User: Here is a 63-residue minibinder against a bacterial transcriptional regulator, the AbiEi antitoxin of a type IV toxin-antitoxin system. How does it sit?

Target: MYSSQNKDILFLIYGSEKSIFTLTDVAMLAGEADFGSLNKKLNYYVHQGKLQNPVRGIYAKSGYKATELCCRLYTPSYISLEYVLQQAGIIFQYDERITAISYLSRNLEIAGQTYKYRKIKGEILICTQGIQQINQVNIATPERAFLDLMYLNSHYYFDNISPLNKELVEQLLEIYQNKRLSHRVHKLLSYG

Starting binder: MSLLDKLSTEQVERLQRMESRAKTDEEFVEFLEALYEAVKEYLTPDQREQFKEAYEFRIRLNQ

Co-folded model of the target and the binder:
């Protein structure tokens, strides 16, 4: 039995701006406390092809974006690193992976899409500077993605740093509280 | 946030009936198309493309 207004759960899901739902998300959306009943209903819709279940515990609308799933698989997280830098023209090597920052490191493949999470310490992870939320996707600016990668890999080589906004890089450096990182970045940007 | 809050009661009731009565893939696609038409003016261009992919994906599977 659905909550007020007699709307069924599937209708509420498709009426949402989100495309990725945990069981808790659906329970809150429907005002339903019985997780067993919800799980049965959601699995029924998956069986009918009206929802997808790309990974255990996560339900999705047909046509969901892999970037949205990436941000929901492990929370908190944001897309960063090579994925962002490739699109910004800062690294040239093609890579079909979606790369993200979170509280853990993981490599996994879901429905033909590869995801790579790199762990970063919580003090950096919770900082929202240089991260945009666009259509349920948390994604770093090129400057934040550059710094994340420099922080995590002391020997990484970048093909083209000219797209970076140097003033924004300087502002974002404070997130990392790391003098060695700041020194390396200043040295690198003095050549570009 | 719920896009349904942007719609009239009559619109919501009609869409809910279409959803609940959809037994075939084609009928479910018809529901999705109708939902899109009702909410598209409240969506950004990126959200519109994402929404349309949901039912266009299902159309391609039926071909």
């Amino acid at each position: 039995m659905y909550s007020s207004q007699n709307k069924d759960i599937l209708f509420l899901i498709y009426g949402s701006e989100k495309s990725i739902f945990t069981l808790t998300d659906v329970a809150m959306l429907a005002g339903e406390a019985d997780f067993g009943s919800l799980n049965k209903k959601l699995n029924y819709y998956v069986h009918q092809g009206k929802l997808q279940n790309p990974v255990r515990g996560i339900y999705a609308k047909s046509g969901y974006k892999a970037t949205e799933l990436c941000c929901r698989l492990y929370t908190p997280s944001y897309i960063s690193l090579e994925y962002v830098l490739q699109q910004a023209g800062i690294i040239f090597q093609y890579d079909e992976r979606i790369t993200a920052i979170s509280y853990l490191s993981r490599n996994l493949e879901i429905a033909g899409q590869t995801y790579k999470y790199r762990k970063i310490k919580g003090e950096i992870l919770i900082c929202t500077q240089g991260i945009q939320q666009i259509n349920q996707v948390n994604i770093a600016t090129p400057e934040r993605a550059f710094l994340d990668l420099m922080y995590l890999n002391s020997h990484y080589y970048f093909d083209n740093i000219s797209p970076l906004n140097k003033e924004l890089v300087e502002q974002l450096l404070e997130i990392y509280q790391n003098k060695r990182l700041s020194h390396r970045v200043h040295k690198l940007l003095s050549y570009g | 946030m719920s896009l349904l809050d942007k719609l009239s009661t009559e619109q919501v009731e009609r869409l809910q009936r279409m959803e609940s009565r959809a037994k075939t893939d084609e009928e479910f696609v018809e529901f999705l198309e109708a939902l899109y038409e009702a909410v598209k003016e409240y969506l950004t261009p990126d959200q519109r493309e994402q929404f349309k992919e949901a039912y266009e994906f299902r159309i391609r599977l039926n071909q």

Model: All structures and outcomes here are computed, not measured. The binder's opening loop lies along target G15 and E17. Its first helix covers target F11, its second covers Y14, and its third makes polar contacts with target G49, S19, K65 and E68.

User: Binder L3 hydrogen-bonds to target G15 through its backbone, E19 rests on target L10 and F11, and Q47 grazes target E17 and N135. Suppose we introduce L3F+E19Y+Q47H. What happens?

Model: Predicted binding weakens greatly. The model cannot place this variant reliably, and no single substitution can be blamed.

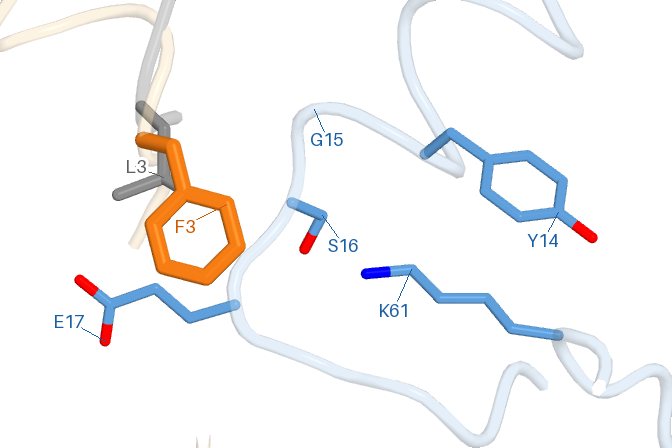
L3F near target G15, S16 and E17, with the old side chain gray, the new one orange and target residues blue. Here and below, any dashes link polar atoms that lie close in one sampled model; only those that persist from model to model count as bonds in the text.

User: Binder L15, in the first helix, leans on target F11. Is it true that L15V leaves predicted binding unaffected?

Model: No, predicted binding drops, and the pose becomes uncertain. Valine may be too short to reach the ring, and it suits helices less well.

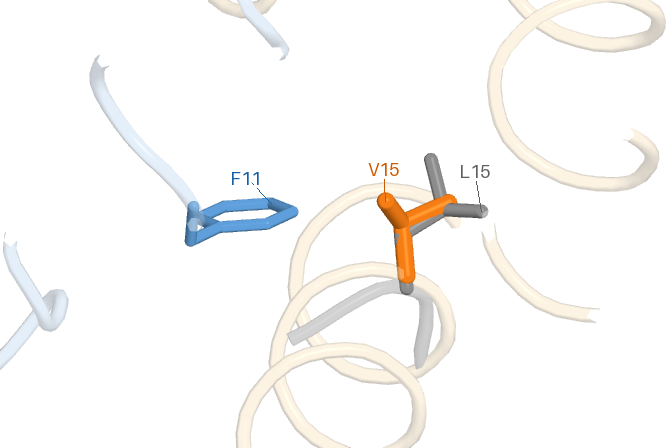
L15V beside target F11, with the variant laid onto the earlier pose.

User: Is the L15F variant, changed at that same contact, predicted to bind less well than the running best?

Model: Yes, much weaker binding is predicted, again without a dependable pose. With both smaller and larger residues losing, this spot seems to need leucine's shape.

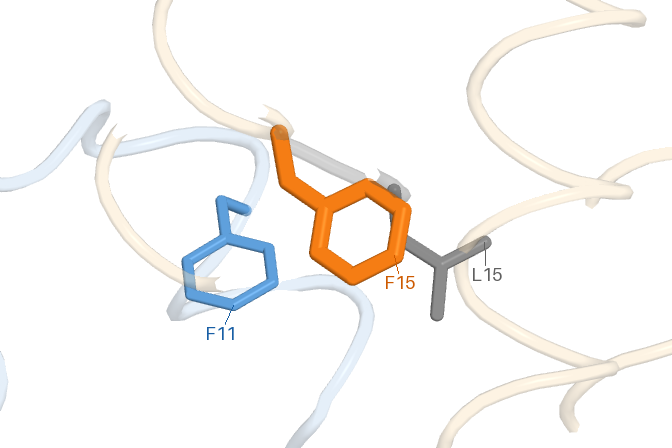
L15F beside target F11.

User: Binder E19 lies on target L10 and F11, close to D8. Assess whether E19L damages predicted binding.

Model: It doesn't; predicted binding improves, and this becomes the running best. Leucine keeps both hydrophobic contacts, and binder L4 now reaches target L12. The likely gain comes from removing a negative charge that sat on a greasy patch beside another acid.

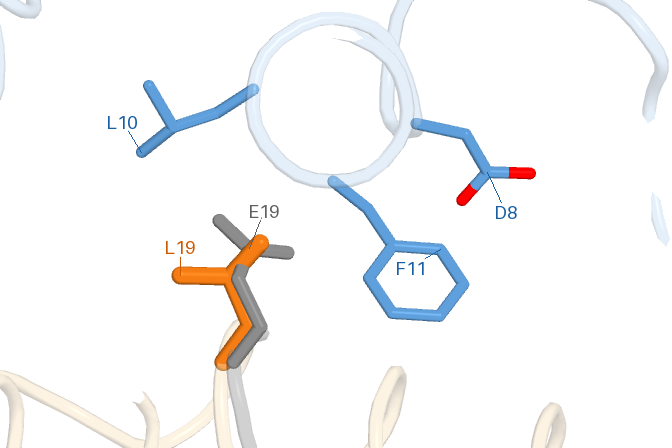
E19L with target D8, L10 and F11.

User: Binder S20 has no lasting contact with the target. Briefly, what is the expected effect of S20Q?

Model: Essentially none is expected. Glutamine finds no steady partner either, so S20 stays.

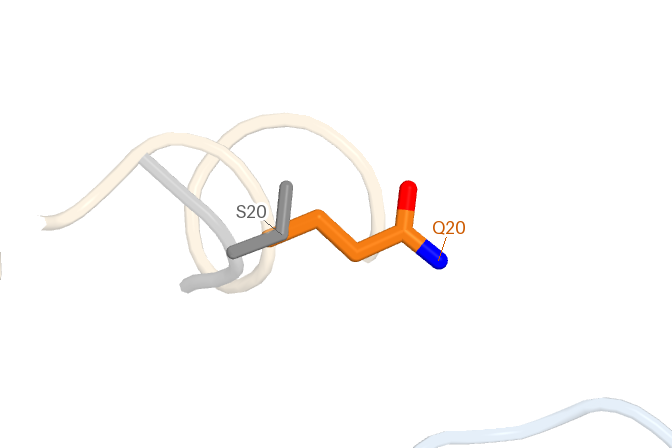
S20Q, with no target residue near enough to draw.

User: Binder Q50, in the third helix, hydrogen-bonds to target S19 and E68 and rests against K65. Up, down or flat after Q50V?

Model: Down, in the prediction. Valine still meets K65, but its side chain cannot hydrogen-bond. New bonds from binder T44 and D46 to target N135 apparently do not compensate.

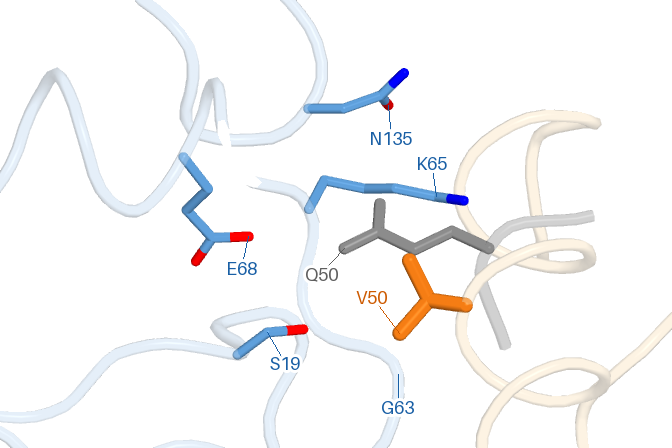
Q50V with target S19, K65 and E68.

User: Binder L3 lies against target G15 and E17, and L35 against target Y14. Suppose we make L3F+L35G?

Model: Binding is expected to fall sharply, and no trustworthy pose emerges. Glycine strips a side chain from the Y14 patch and could loosen the second helix, though this round cannot separate the two substitutions.

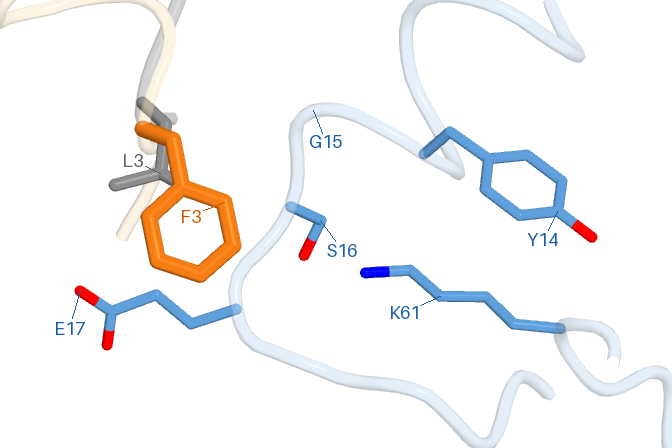
L3F with target Y14, G15, S16 and E17.

User: In the running best, M1 only brushes target E17, L3 lies on target G15 and E17, and E53 skims target G63. Is it true that M1G+L3Y+E53R leaves predicted binding unaffected?

Model: No, predicted binding rises, and all three are carried forward. G1 forms a backbone hydrogen bond with target E17, while Y3 keeps the bond to G15 and also covers S16. R53 bonds to the backbone of target G63 and Y64. Elsewhere, binder D46 pairs with target K65 and N135, and binder F57 settles on Q52. A broad ring and a long hydrogen-bond donor plausibly suit these loops, but the credit is shared.

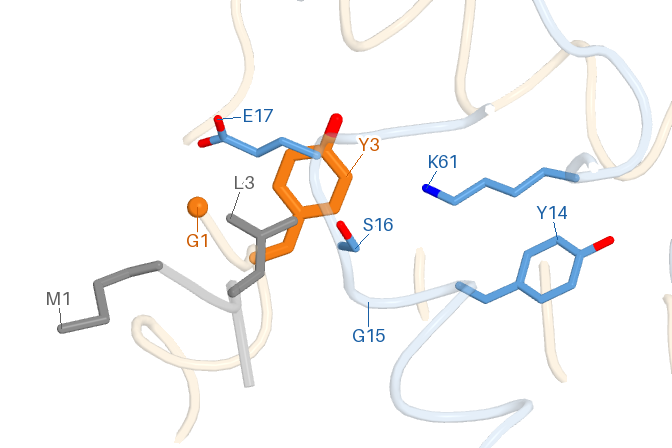
L3Y and M1G with target G15, S16 and E17.

User: Binder L32, in the second helix, presses on target Y14. Is the L32E variant expected to bind less well than the running best?

Model: Yes, weaker binding is predicted. Glutamate hardly reaches Y14, the pose shifts, and the opening loop loses several hydrogen bonds, although binder D5 gains a salt bridge to target K7. A charge is probably a poor cover for that ring.

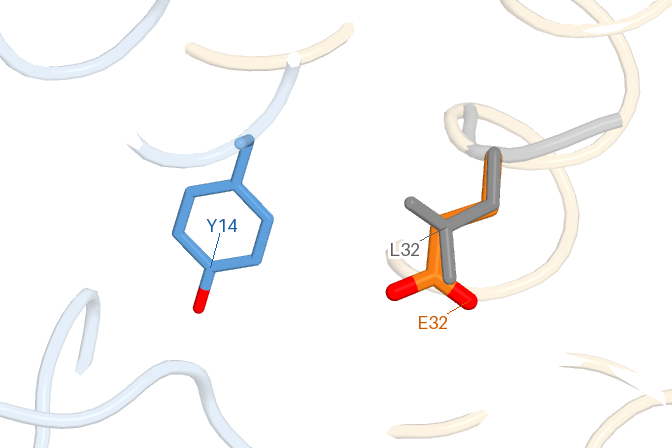
L32E near target Y14, with the old binder laid onto the new pose.

User: Binder L35 contacts target Y14, D46 pairs with target K65 and N135, and R53 bonds to the backbone of target G63 and Y64. Assess whether L35I+D46S+R53T damages modelled binding.

Model: It does; predicted binding suffers badly. I35 only grazes Y14, S46 keeps the N135 bond but loses the salt bridge, and T53 touches G63 without the backbone bonds. Any of these losses could contribute.

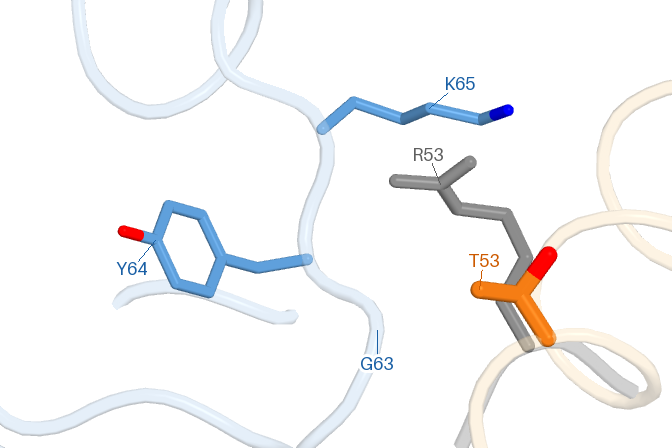
R53T with target G63, Y64 and K65.

User: Binder F28 sits against target L10, Y14 and K50, A54 lightly meets target Y14, S62 and G63, and F57 covers target Q52, S62 and G63. In short, what is expected of F28M+A54G+F57L?

Model: It is expected to diminish binding. All three replacements make only glancing contact. Losing two broad rings probably thins the interface, and glycine may also soften the third helix.

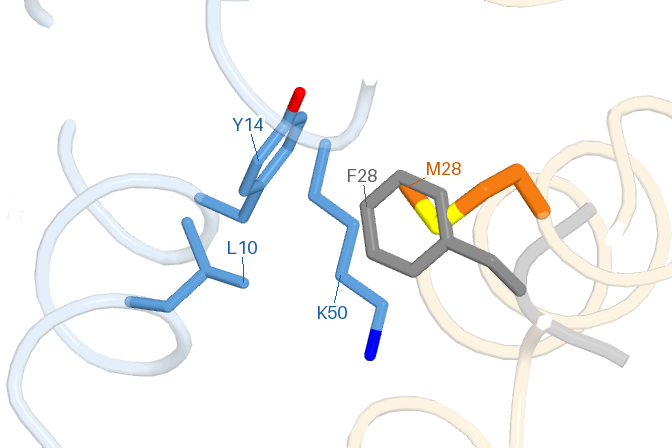
F28M with target L10, Y14 and K50.

User: Binder Y3 lies across target G15, S16 and E17. Up, down or flat after Y3F?

Model: Flat, as modelled, so Y3 stays. Phenylalanine keeps the same packing and backbone bond, suggesting the hydroxyl is dispensable. It also hints that F3 was not the main trouble in the earlier combinations, though their backgrounds differed.

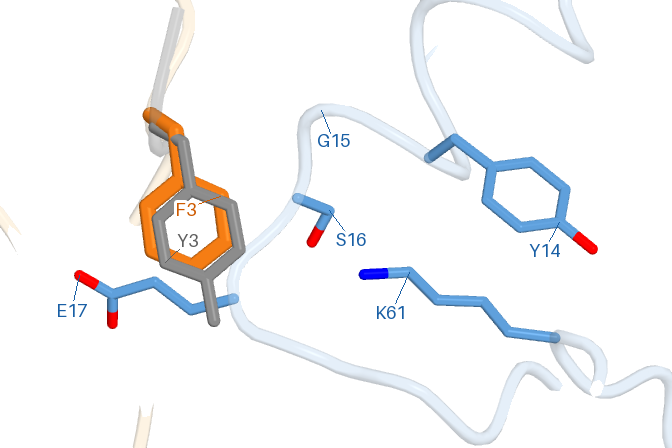
Y3F with target G15, S16 and E17.

User: Suppose that same tyrosine changes by Y3K. What happens?

Model: Computed binding weakens severely, and the binder has no convincing placement. Although target E17 is nearby, this position seems to need hydrophobic bulk more than an opposite charge.

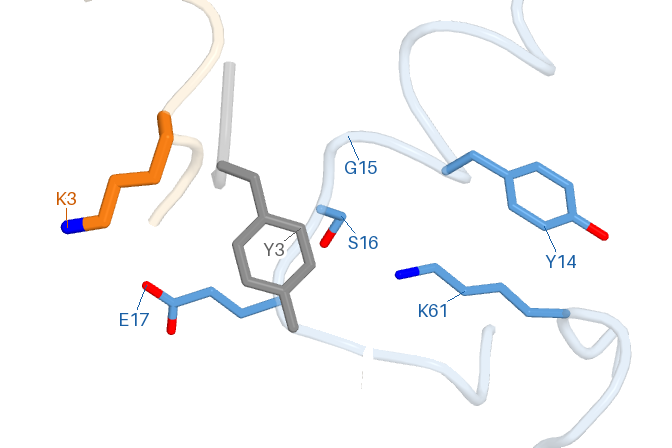
Y3K with target G15, S16 and E17.

User: Binder T9 makes no regular target contact, and R58 bonds to the backbone of target Q48 and G49. Is it true that T9D+R58H leaves predicted binding unaffected?

Model: No, predicted binding rises greatly, giving a new running best. H58 instead lies against target S62 and hydrogen-bonds to it, while D9 stays off the target. The compact ring may fit better, and aspartate may stabilize the start of the first helix. Neither is tested alone, and the contacts do not readily explain so large a gain.

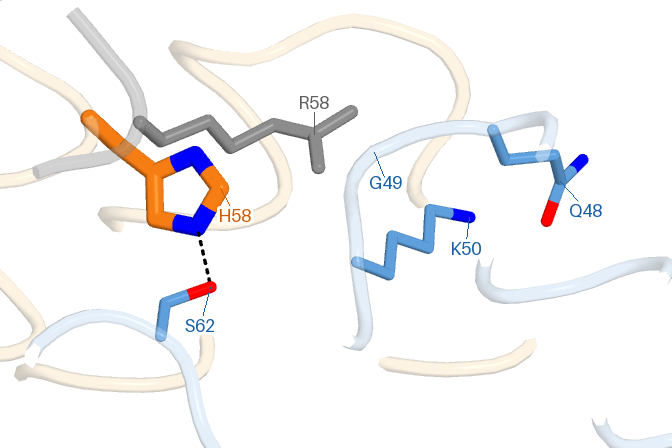
R58H with target Q48, G49 and S62.

User: Binder L4, L15 and L19 all touch target F11, with L4 also on L12 and G15, and L19 on L10. Is L4W+L15F+L19H predicted to bind less well than the running best?

Model: Yes, far weaker binding is expected. W4 reaches target K7, F15 stays on F11, and H19 leaves F11 and bonds to target D8. Meanwhile, the opening loop loses its bonds to target G15 and E17, perhaps displaced by the extra bulk. L15F has already fared poorly alone.

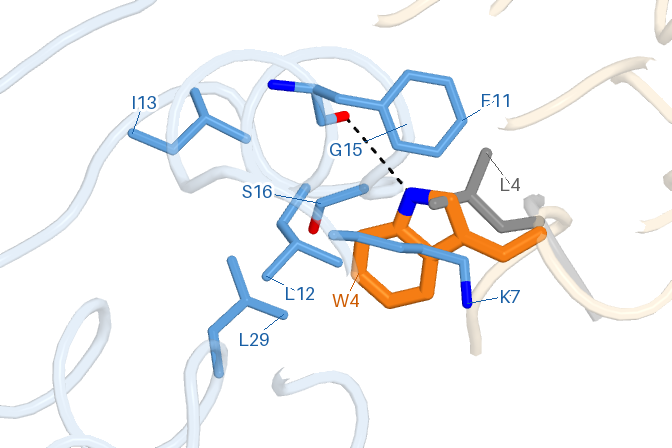
L4W with target K7, F11, L12 and G15.

User: Binder L4 contacts target F11, L12 and G15, V12 contacts target F11, and F57 covers target Q52, S62 and G63. Assess whether L4Q+V12Y+F57Y damages predicted binding.

Model: It does; computed binding suffers. Y12 bonds to the backbone of target D8, and Y57 to target Q52, but Q4 retains only L12, and the opening loop's backbone pairing with the target is lost. The added bonds seemingly cannot offset that.

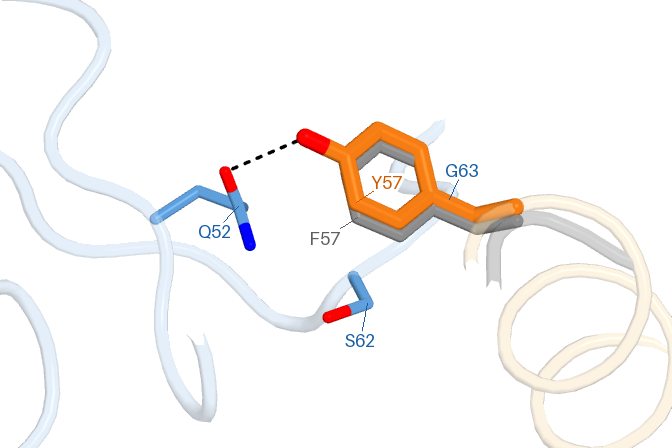
F57Y with target Q52, S62 and G63.

User: Binder A22 bonds through its backbone to target K50, F51 just reaches target Y14, and A54 brushes target S62 and G63. What is the expected effect of A22Q+F51V+A54G?

Model: Weaker binding is expected. Q22 loses the K50 bond, V51 has no steady contact, and G54 only skims S62. The two smaller residues might also destabilize the binder itself.

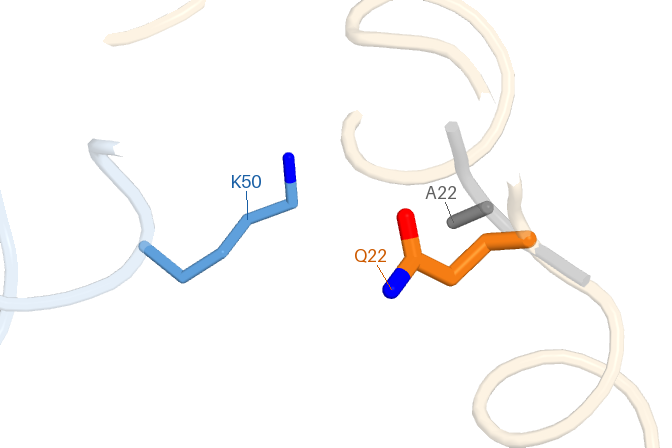
A22Q beside target K50.

User: Which design is best overall, and what does this target want?

Model: The best carries M1G+L3Y+T9D+E19L+E53R+R58H. It is predicted to bind far better than the start, with a confidently modelled interface.

Final binder: GSYLDKLSDEQVERLQRMLSRAKTDEEFVEFLEALYEAVKEYLTPDQREQFKRAYEFHIRLNQ

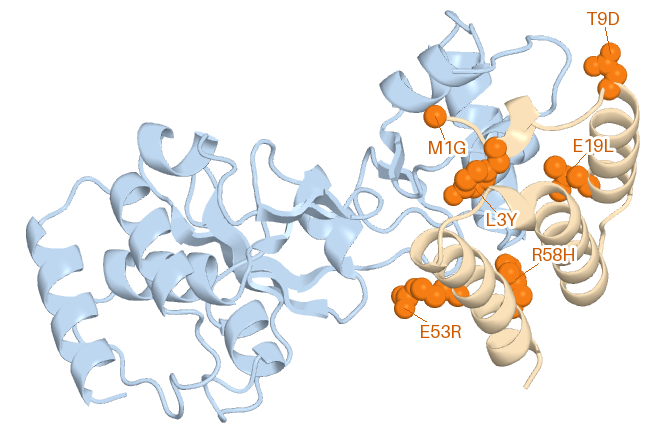
The final complex, with the target pale blue, the binder pale orange and side chains that differ from the start as orange spheres.

The predictions favor hydrophobic cover for target L10, F11 and Y14, supplied by binder L4, V12, L15, L19, F28, F31, L32 and L35. Fit matters, especially leucine at 15. They favor an opening loop whose backbone pairs with target G15 and E17, with tyrosine or phenylalanine at binder position 3. Along the third helix, they favor hydrogen bonding from Q50 to target S19 and, on evidence from combined substitutions, R53 to the backbone of target G63 and Y64, H58 to target S62, and a ring at 57.

They disfavor lysine at binder position 3, glutamate at 19 or 32, and valine at 15 or 50. Combinations that crowd target F11 or put glycine into a helix also fare poorly.